# Editing a minibinder against a bacterial endonuclease

The target is a bacterial endonuclease, or possibly one domain of it. Its binding site is a patch of helices, strands and loops that mixes hydrophobic and charged side chains.

Target sequence: MHRKLSSNEIEAANRGEVSALLIRLGYQIYRPEADVDGVDLVLRQPSGDLVSVQLKSRLTVNWKLYGGRGIWMLFPGSPWDADEVRRWYLMPHDLLFQVMEKRHGHAPKWDGSWSVAKPAKDLLGFLEKTELRALR

Starting binder, 72 residues: MHFSSEDEDRFEFFAEELQQAFKEALKKFKSGKDPEEIKKKLISIERLLAQLMGSEQAKSYLEELLKAIKKQ

Structure prediction before any mutation:
């Protein structure tokens, strides 16, 4: 019997999946005692630097919520239910925002935010260097 | 060796995108639109460069970029 997962269960699965990948790559993961200002994780990078991270289930930018704060975005390249091994991307929000503003910022509905569950292949190819990869 | 090569690739990607973002922010600043938004973008660019190359080097990089843009 195969039951449908709730949104909370999917969020927990996403966090578990990406946490395992981050640990294999040499990151240390710290969880805030309180969920303040949209920071889901604090990561110590292999270099030793600490970064504040917003974990999303999809590629997301939002200037009002995350702009100018030094927050990094952590997101998958395909939806939870995709029939493929998911790739994960980690990059500064404001840099990702610059990319998305150039692609979508002239649209009449642009309000400084954009989100997509399955980014176009050319976009993921452009962002390839931000992908979290295990050693070959 | 593998992490060093990936770090260099990531740095080059971020540096190229930050250079473009700086040029675009200056263009908007010269137009006079929304100075508070432009200030936030410029602060973010400096912060990101400092994370990538160190504060002293980030300031020098931005000064050289500004000189190059003004000569255009």
């Amino acid at each position: 019997m195969h039951r449908k997962l709730s949104s909370n269960e999917i969020e927990a699965a996403n966090r578990g999946e990406v946490s395992a990948l981050l640990i294999r790559l040499g990151y240390q993961i710290y969880r805030p005692e309180a969920d303040v200002d949209g920071v889901d994780l604090v990561l110590r990078q292999p270099s030793g630097d600490l970064v504040s991270v917003q974990l999303k289930s999809r590629l997301t930018v939002n200037w009002k919520l995350y702009g100018g704060r030094g927050i990094w975005m952590l997101f998958p390249g395909s939806p939870w239910d995709a029939d493929e091994v998911r790739r994960w991307y980690l990059m500064p929000h404001d840099l990702l925002f610059q990319v998305m503003e150039k692609r979508h910022g002239h649209a009449p509905k642009w309000d400084g935010s954009w989100s997509v569950a399955k980014p176009a292949k050319d976009l993921l190819g452009f962002l390839e260097k931000t992908e979290l990869r295990a050693l070959r | 060796m593998h992490f060093s090569s990936e770090d260099e690739d990531r740095f080059e990607f971020f540096a190229e995108e930050l250079q473009q973002a700086f040029k675009e922010a200056l263009k908007k600043f010269k137009s006079g639109k929304d100075p508070e938004e432009i200030k936030k973008k410029l602060i973010s660019i400096e912060r990101l460069l400092a994370q990538l190359m160190g504060s002293e080097q980030a300031k020098s990089y931005l000064e050289e970029l500004l000189k190059a843009i003004k000569k255009q």

All structures and changes in binding here are predictions, not measurements. Each trial edits the current lead, the best design so far.

## Aspartate 9 to tyrosine

Is the Tyr9 variant worse at binding than the starting design? No, they are predicted to be comparable, and the edit is not kept. On the binder's first helix, either side chain rests against target Lys129, so the ring finds no new partner.

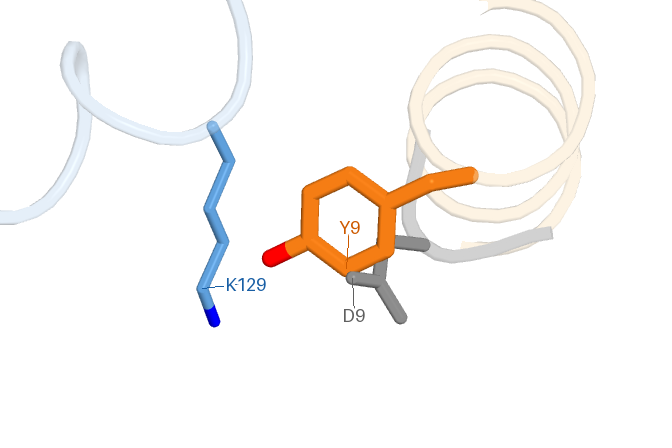
Aspartate 9 to tyrosine beside target Lys129, with the old side chain gray, the new one orange and target residues blue. Dashes in these pictures mark polar contacts in a single prediction; the discussion ignores those that don't recur across predictions.

## Glutamate 17 to aspartate, leucine 48 to lysine

What is the call on Asp17 with Lys48? Cut; predicted binding worsens. Binder Glu17 lies against target Leu95 and Phe126, and Leu48, on the binder's second helix, against target Pro92. Shortening one and charging the other may spoil these contacts, but the variant cannot be placed reliably.

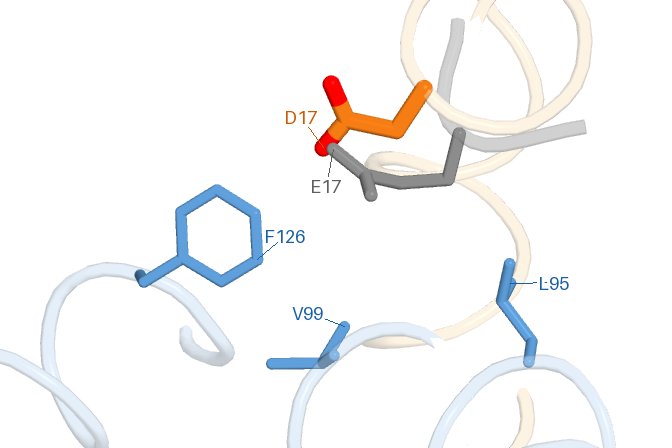
Glutamate 17 to aspartate, overlaid on the earlier pose, near target Leu95, Val99 and Phe126.

## Phenylalanine 14 to tryptophan, arginine 47 to tyrosine

Do Trp14 and Tyr47 damage binding? They don't; modelled binding is stable, and the current lead stays. The binder shifts, and its larger ring at 14 keeps target Met91 and Leu95 while trading Pro92 and Thr130 for Val99, Phe126 and Leu127. Binder Tyr47 loses arginine's hydrogen bonds to the target backbone at Gly68 and Arg69. Gains and losses may cancel.

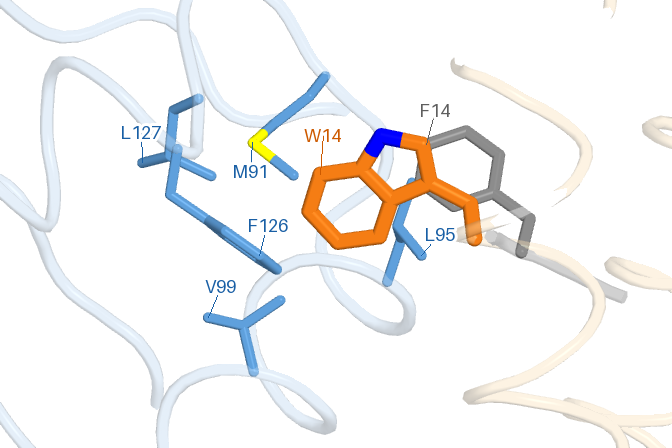
Phenylalanine 14 to tryptophan, with the old binder overlaid on the new pose, near target Met91, Leu95 and Phe126.

## Aspartate 9 to glutamate, leucine 18 to histidine

Do Glu9 and His18 help or hurt? They hurt predicted binding. Binder Leu18 meets target Leu95, a hydrophobic pairing that polar histidine may suit poorly. With no dependable model of this complex, a cost from binder Glu9 cannot be excluded.

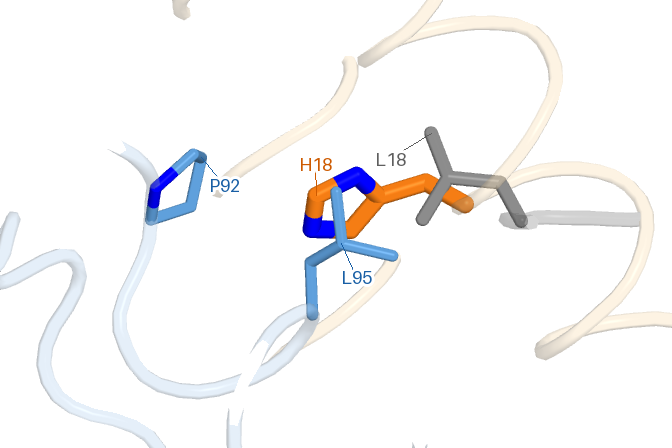
Leucine 18 to histidine near target Pro92 and Leu95.

## Serine 44 to leucine, arginine 47 to histidine

Are Leu44 and His47 bad news? Yes, binding is expected to suffer. Binder Ser44 hydrogen-bonds to target Asp94, which leucine's side chain cannot do, and histidine may fall short of the target backbone that arginine reaches. Both are inferences, since the variant's placement is uncertain.

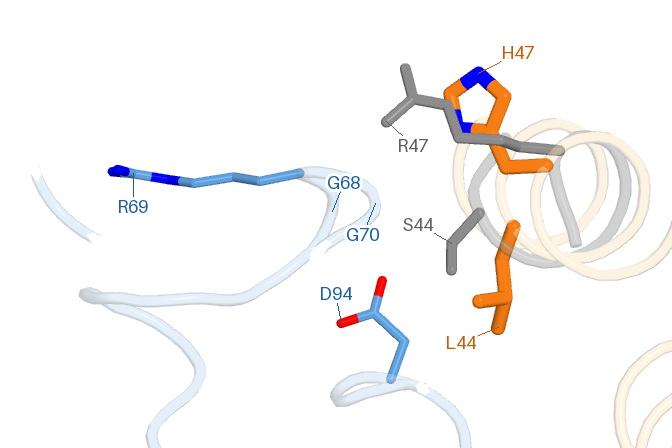
Serine 44 to leucine and arginine 47 to histidine near target Gly68, Arg69 and Asp94.

## Glutamate 6 to glutamine, alanine 25 to leucine

Is the variant with Gln6 and Leu25 worse than the current lead? No, it is predicted to be far better, and both edits carry forward. Binder Leu25 reaches target Gln98, where alanine had no consistent contact. Binder Gln6 sheds a negative charge but only grazes target Arg133, Ala134 and Leu135. Extra packing along the first helix is a plausible cause, though neither edit is tested alone.

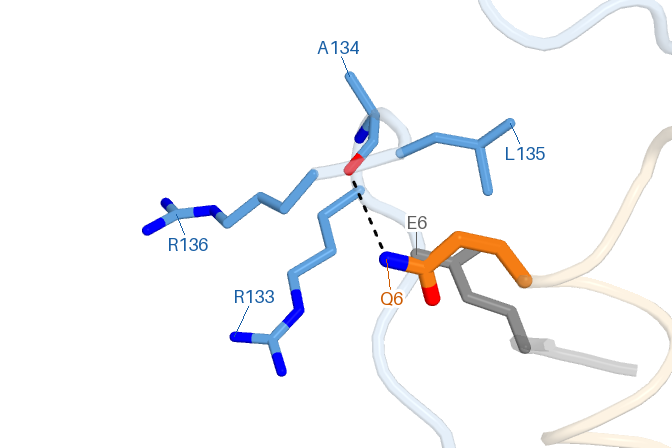
Glutamate 6 to glutamine near target Arg133, Ala134 and Leu135.

## Glutamate 17 to isoleucine, leucine 52 to tyrosine

Should Ile17 and Tyr52 be kept or cut? Cut; computed binding worsens. Binder Ile17 holds target Leu95 but exchanges Phe126 for Val99. Binder Leu52 sat against target Trp72, which the bulkier tyrosine only brushes. Either loss of an aromatic partner could matter.

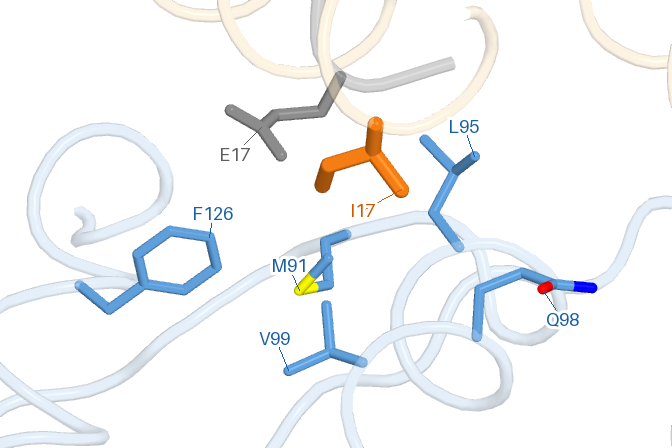
Glutamate 17 to isoleucine near target Leu95, Val99 and Phe126.

## Phenylalanine 13 to alanine, serine 44 to lysine

Do Ala13 and Lys44 damage binding? They do, severely, in the prediction. Alanine removes the ring that covers target Phe126, Lys129 and Thr130. Lysine may be too long beside target Asp94, despite its complementary charge. No trustworthy pose emerges to check either idea.

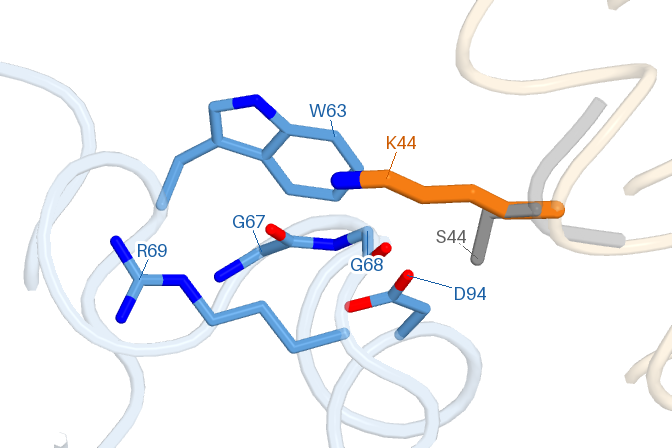
Serine 44 to lysine, overlaid on the earlier pose, near target Trp63, Gly68 and Asp94.

## Glutamine 6 to methionine, lysine 41 to tyrosine

Do Met6 and Tyr41 help or hurt? They hurt modelled binding greatly. Binder Lys41, on the second helix, lies against target Trp63 and Phe97 and forms a salt bridge with Glu101. Tyrosine keeps the packing but lacks the charge, a likely cost. Binder position 6 makes only glancing contact before and after.

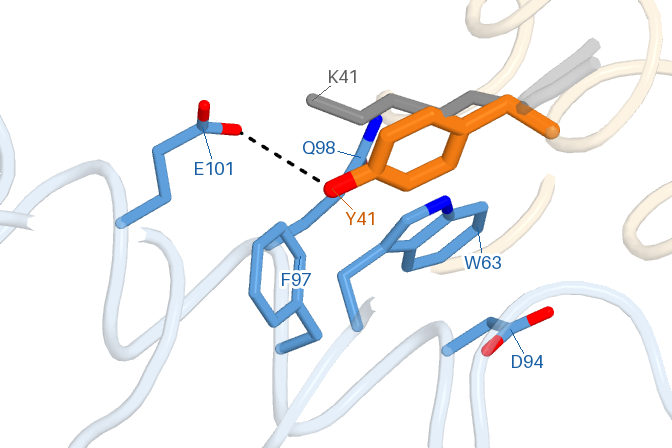
Lysine 41 to tyrosine near target Trp63, Phe97 and Glu101.

## Aspartate 7 to glutamine

Is Gln7 bad news? No, good news: predicted binding rises, and this becomes the current lead. This first-helix position stays against target Pro46 and gains a hydrogen bond to target Tyr27. The longer, neutral amide probably reaches a partner that aspartate misses.

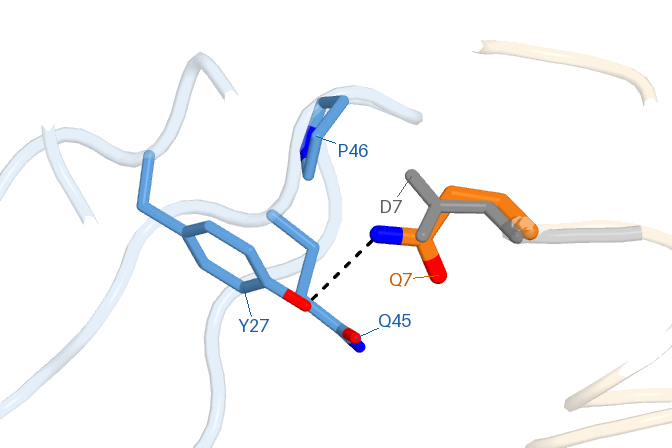
Aspartate 7 to glutamine near target Tyr27, Gln45 and Pro46.

## Serine 44 to threonine

Is the Thr44 variant worse than the current lead? Yes, it is predicted to be far worse. Threonine touches target Gly68 and Asp94 but loses serine's hydrogen bond to Asp94. Its added methyl group may crowd the hydroxyl out of position, so the same functional group need not make the same bond.

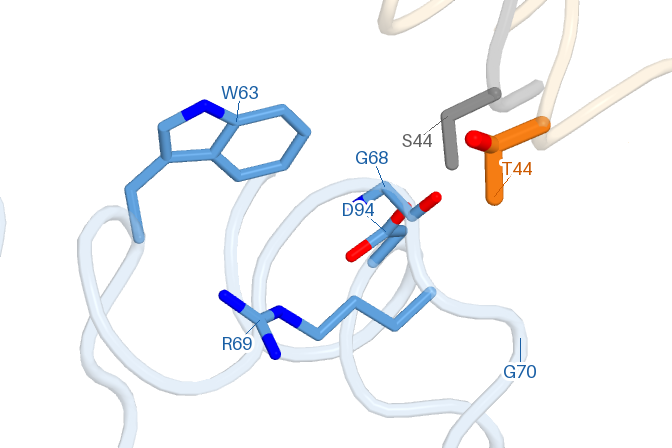
Serine 44 to threonine near target Gly68 and Asp94.

## Phenylalanine 3 to proline

What is the call on Pro3? Indifferent; computed binding is flat, and the current lead stays. Binder Phe3, at the start of the first helix, leans on target Leu25 and Leu135, whereas proline only skims target Leu25 and Pro46. That packing may be dispensable, or a new hydrogen bond from binder Gln7 to target Gln45 may compensate.

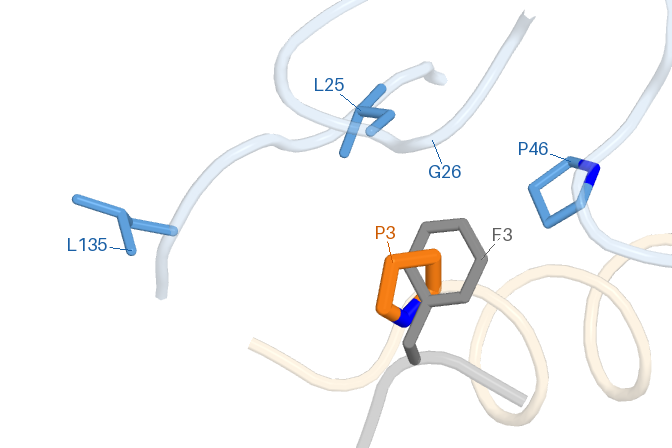
Phenylalanine 3 to proline near target Leu25, Pro46 and Leu135.

## Lysine 41 to tyrosine

Does Tyr41 on its own damage binding? It does; predicted binding falls sharply, with no edit at position 6 involved. Tyrosine still meets target Trp63 and Phe97, but the salt bridge to Glu101 becomes a hydrogen bond, apparently a poor substitute. Binder Gln7 also loses its bond to target Tyr27.

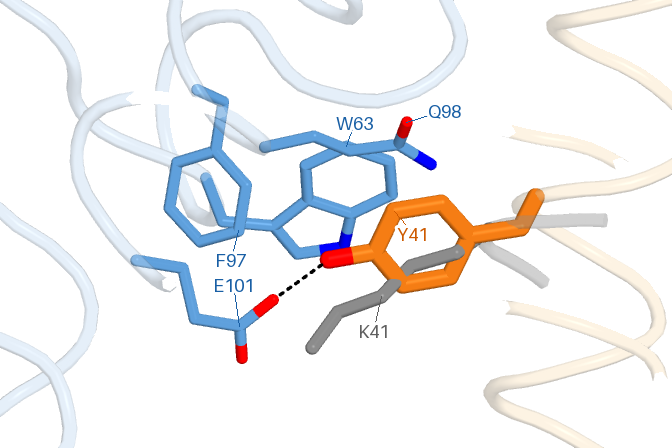
Lysine 41 to tyrosine among target Trp63, Phe97, Gln98 and Glu101.

## Methionine 1 to aspartate, phenylalanine 13 to tyrosine

Do Asp1 and Tyr13 help or hurt? They are expected to hurt badly. The binder's terminal loop loses its contact with target Leu135. Binder Tyr13 hydrogen-bonds to the backbone of target Phe126 instead of packing against that residue. Both edits give up hydrophobic contact, and either could be responsible.

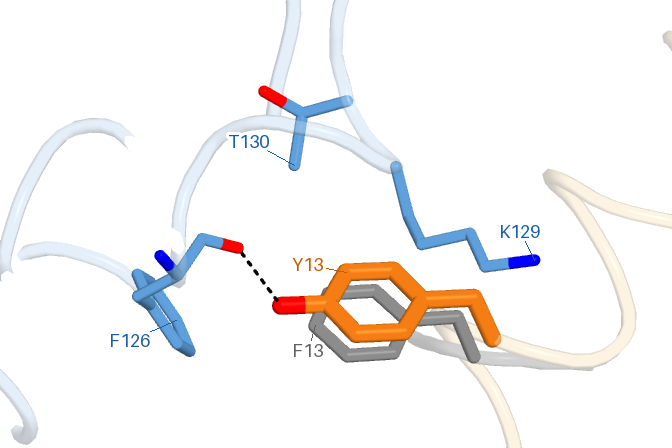
Phenylalanine 13 to tyrosine near target Phe126, Lys129 and Thr130.

## Phenylalanine 14 to leucine, leucine 48 to methionine

Are Leu14 and Met48 bad news? Yes, modelled binding suffers heavily. The smaller binder Leu14 keeps target Trp72 and Pro92 but loses Met91, Leu95 and Thr130. Binder Met48 spreads beyond target Pro92 to neighbors including Ile71 and Asp94. That wider contact may fail to replace the ring, or may itself crowd the interface.

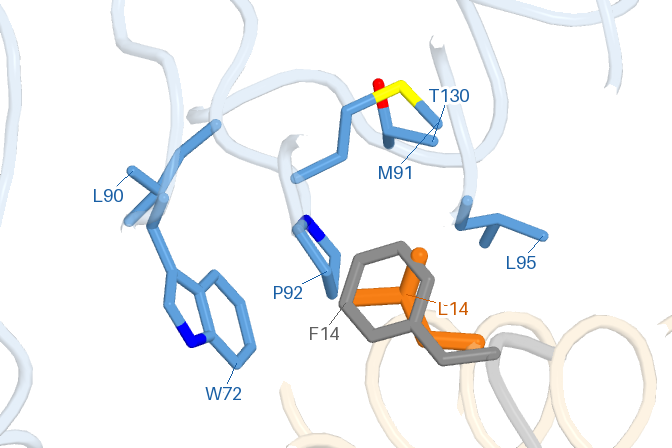
Phenylalanine 14 to leucine near target Trp72, Met91, Pro92 and Leu95.

## Arginine 10 to histidine, lysine 40 to alanine

Is the variant with His10 and Ala40 worse than the current lead? No, it is predicted to be better, and both edits carry forward. Binder Arg10 hydrogen-bonded to target Tyr27 and the backbone of Leu90 and Thr130; histidine rests on Thr130 and bonds to the backbone of Glu131.

Nearby, binder Gln6 gains a bond to the backbone of target Arg133, and binder Gln7 trades target Tyr27 for Gln45 and Ser47. Binder position 40 hardly reaches target Trp63 either way. The rearranged hydrogen bonds may explain the gain, but the credit belongs to the pair.

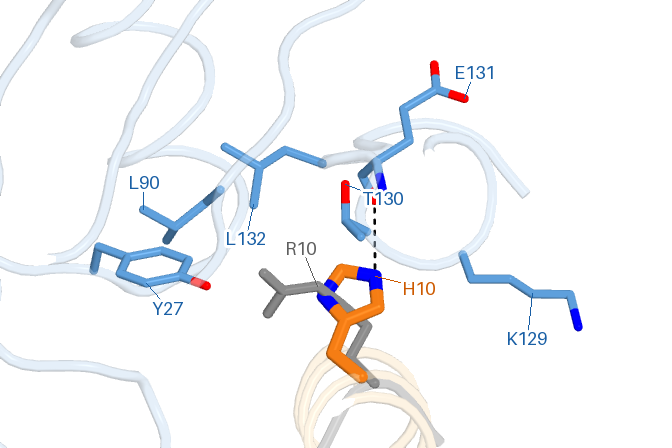
Arginine 10 to histidine near target Tyr27, Leu90, Thr130 and Glu131.

## Glutamate 17 to leucine

Should Leu17 be kept or cut? Cut; computed binding worsens greatly. Leucine retains target Leu95 and Phe126, and its backbone bonds to target Gln98, so the local contacts do not explain the result. Farther off, binder Gln7 and His10 lose hydrogen bonds to the target backbone, which may contribute.

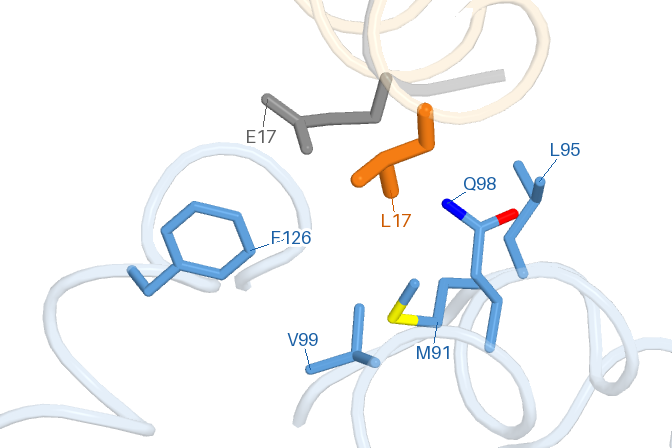
Glutamate 17 to leucine near target Leu95, Gln98 and Phe126.

## Glutamine 6 to leucine, serine 44 to glycine

Do Leu6 and Gly44 damage binding? They do; predicted binding suffers. Binder Leu6 touches target Leu135 but gives up the backbone bond at target Arg133, and binder Gly44 has no hydroxyl for target Asp94. Either missing hydrogen bond could matter, as could glycine's tendency to loosen a helix.

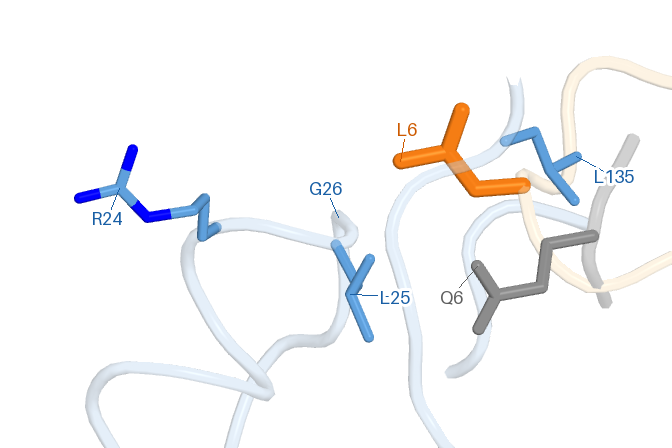
Glutamine 6 to leucine, with the old binder overlaid on the new pose, near target Leu25 and Leu135.

## Histidine 2 to serine, phenylalanine 3 to proline

Do Ser2 and Pro3 help or hurt? They hurt predicted binding. Neither position consistently touches the target in the current lead. Serine now grazes target Leu135, and proline settles against target Leu25, Pro46 and Leu135. These added contacts leave the decline unexplained, and proline alone was neutral in an earlier lead.

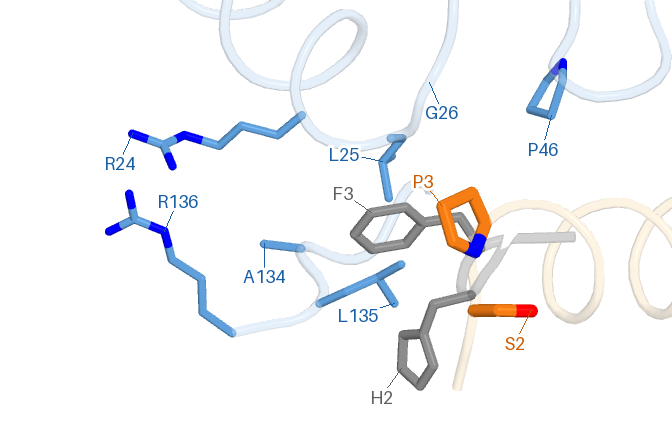
Histidine 2 to serine and phenylalanine 3 to proline near target Leu25, Pro46 and Leu135.

## What this target wants from a binder

The best design, predicted to bind far better than the start, carries glutamate 6 to glutamine, aspartate 7 to glutamine, arginine 10 to histidine, alanine 25 to leucine and lysine 40 to alanine.

Final sequence: MHFSSQQEDHFEFFAEELQQAFKELLKKFKSGKDPEEIKAKLISIERLLAQLMGSEQAKSYLEELLKAIKKQ

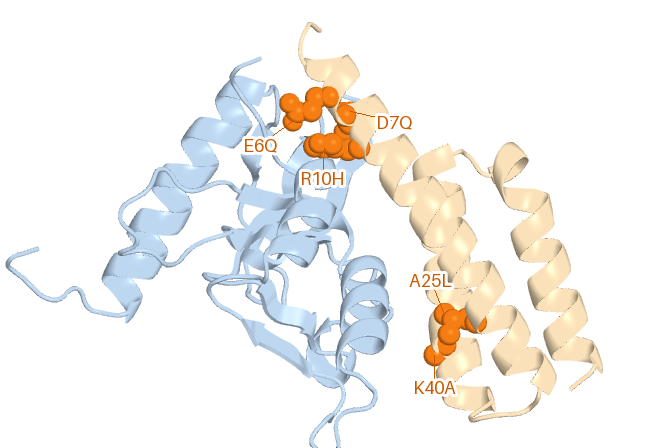
The final complex, with the target pale blue, the binder pale orange and side chains that differ from the start as orange spheres.

The predictions favor a hydrophobic center: binder Phe13 against target Phe126, binder Phe14 among target Trp72, Met91, Pro92 and Leu95, and binder leucines at 18, 48 and 52 around them. Most evidence for these positions comes from paired edits.

Single edits speak more directly. They favor positively charged Lys41 opposite target Glu101, small Ser44 bonded to target Asp94, glutamine at binder position 7, and glutamate over leucine at 17. Binder Gln6 with Leu25, and His10 with Ala40, are favored as pairs, in a design that adds packing against target Gln98 and hydrogen bonds to the target's loops.

The predictions disfavor enlarging binder position 44, replacing the charge at 41 with a ring, or making 17 hydrophobic just because its neighbors are. Less certainly, they disfavor removing the rings at 13 and 14 or putting polar side chains at 18 and 48.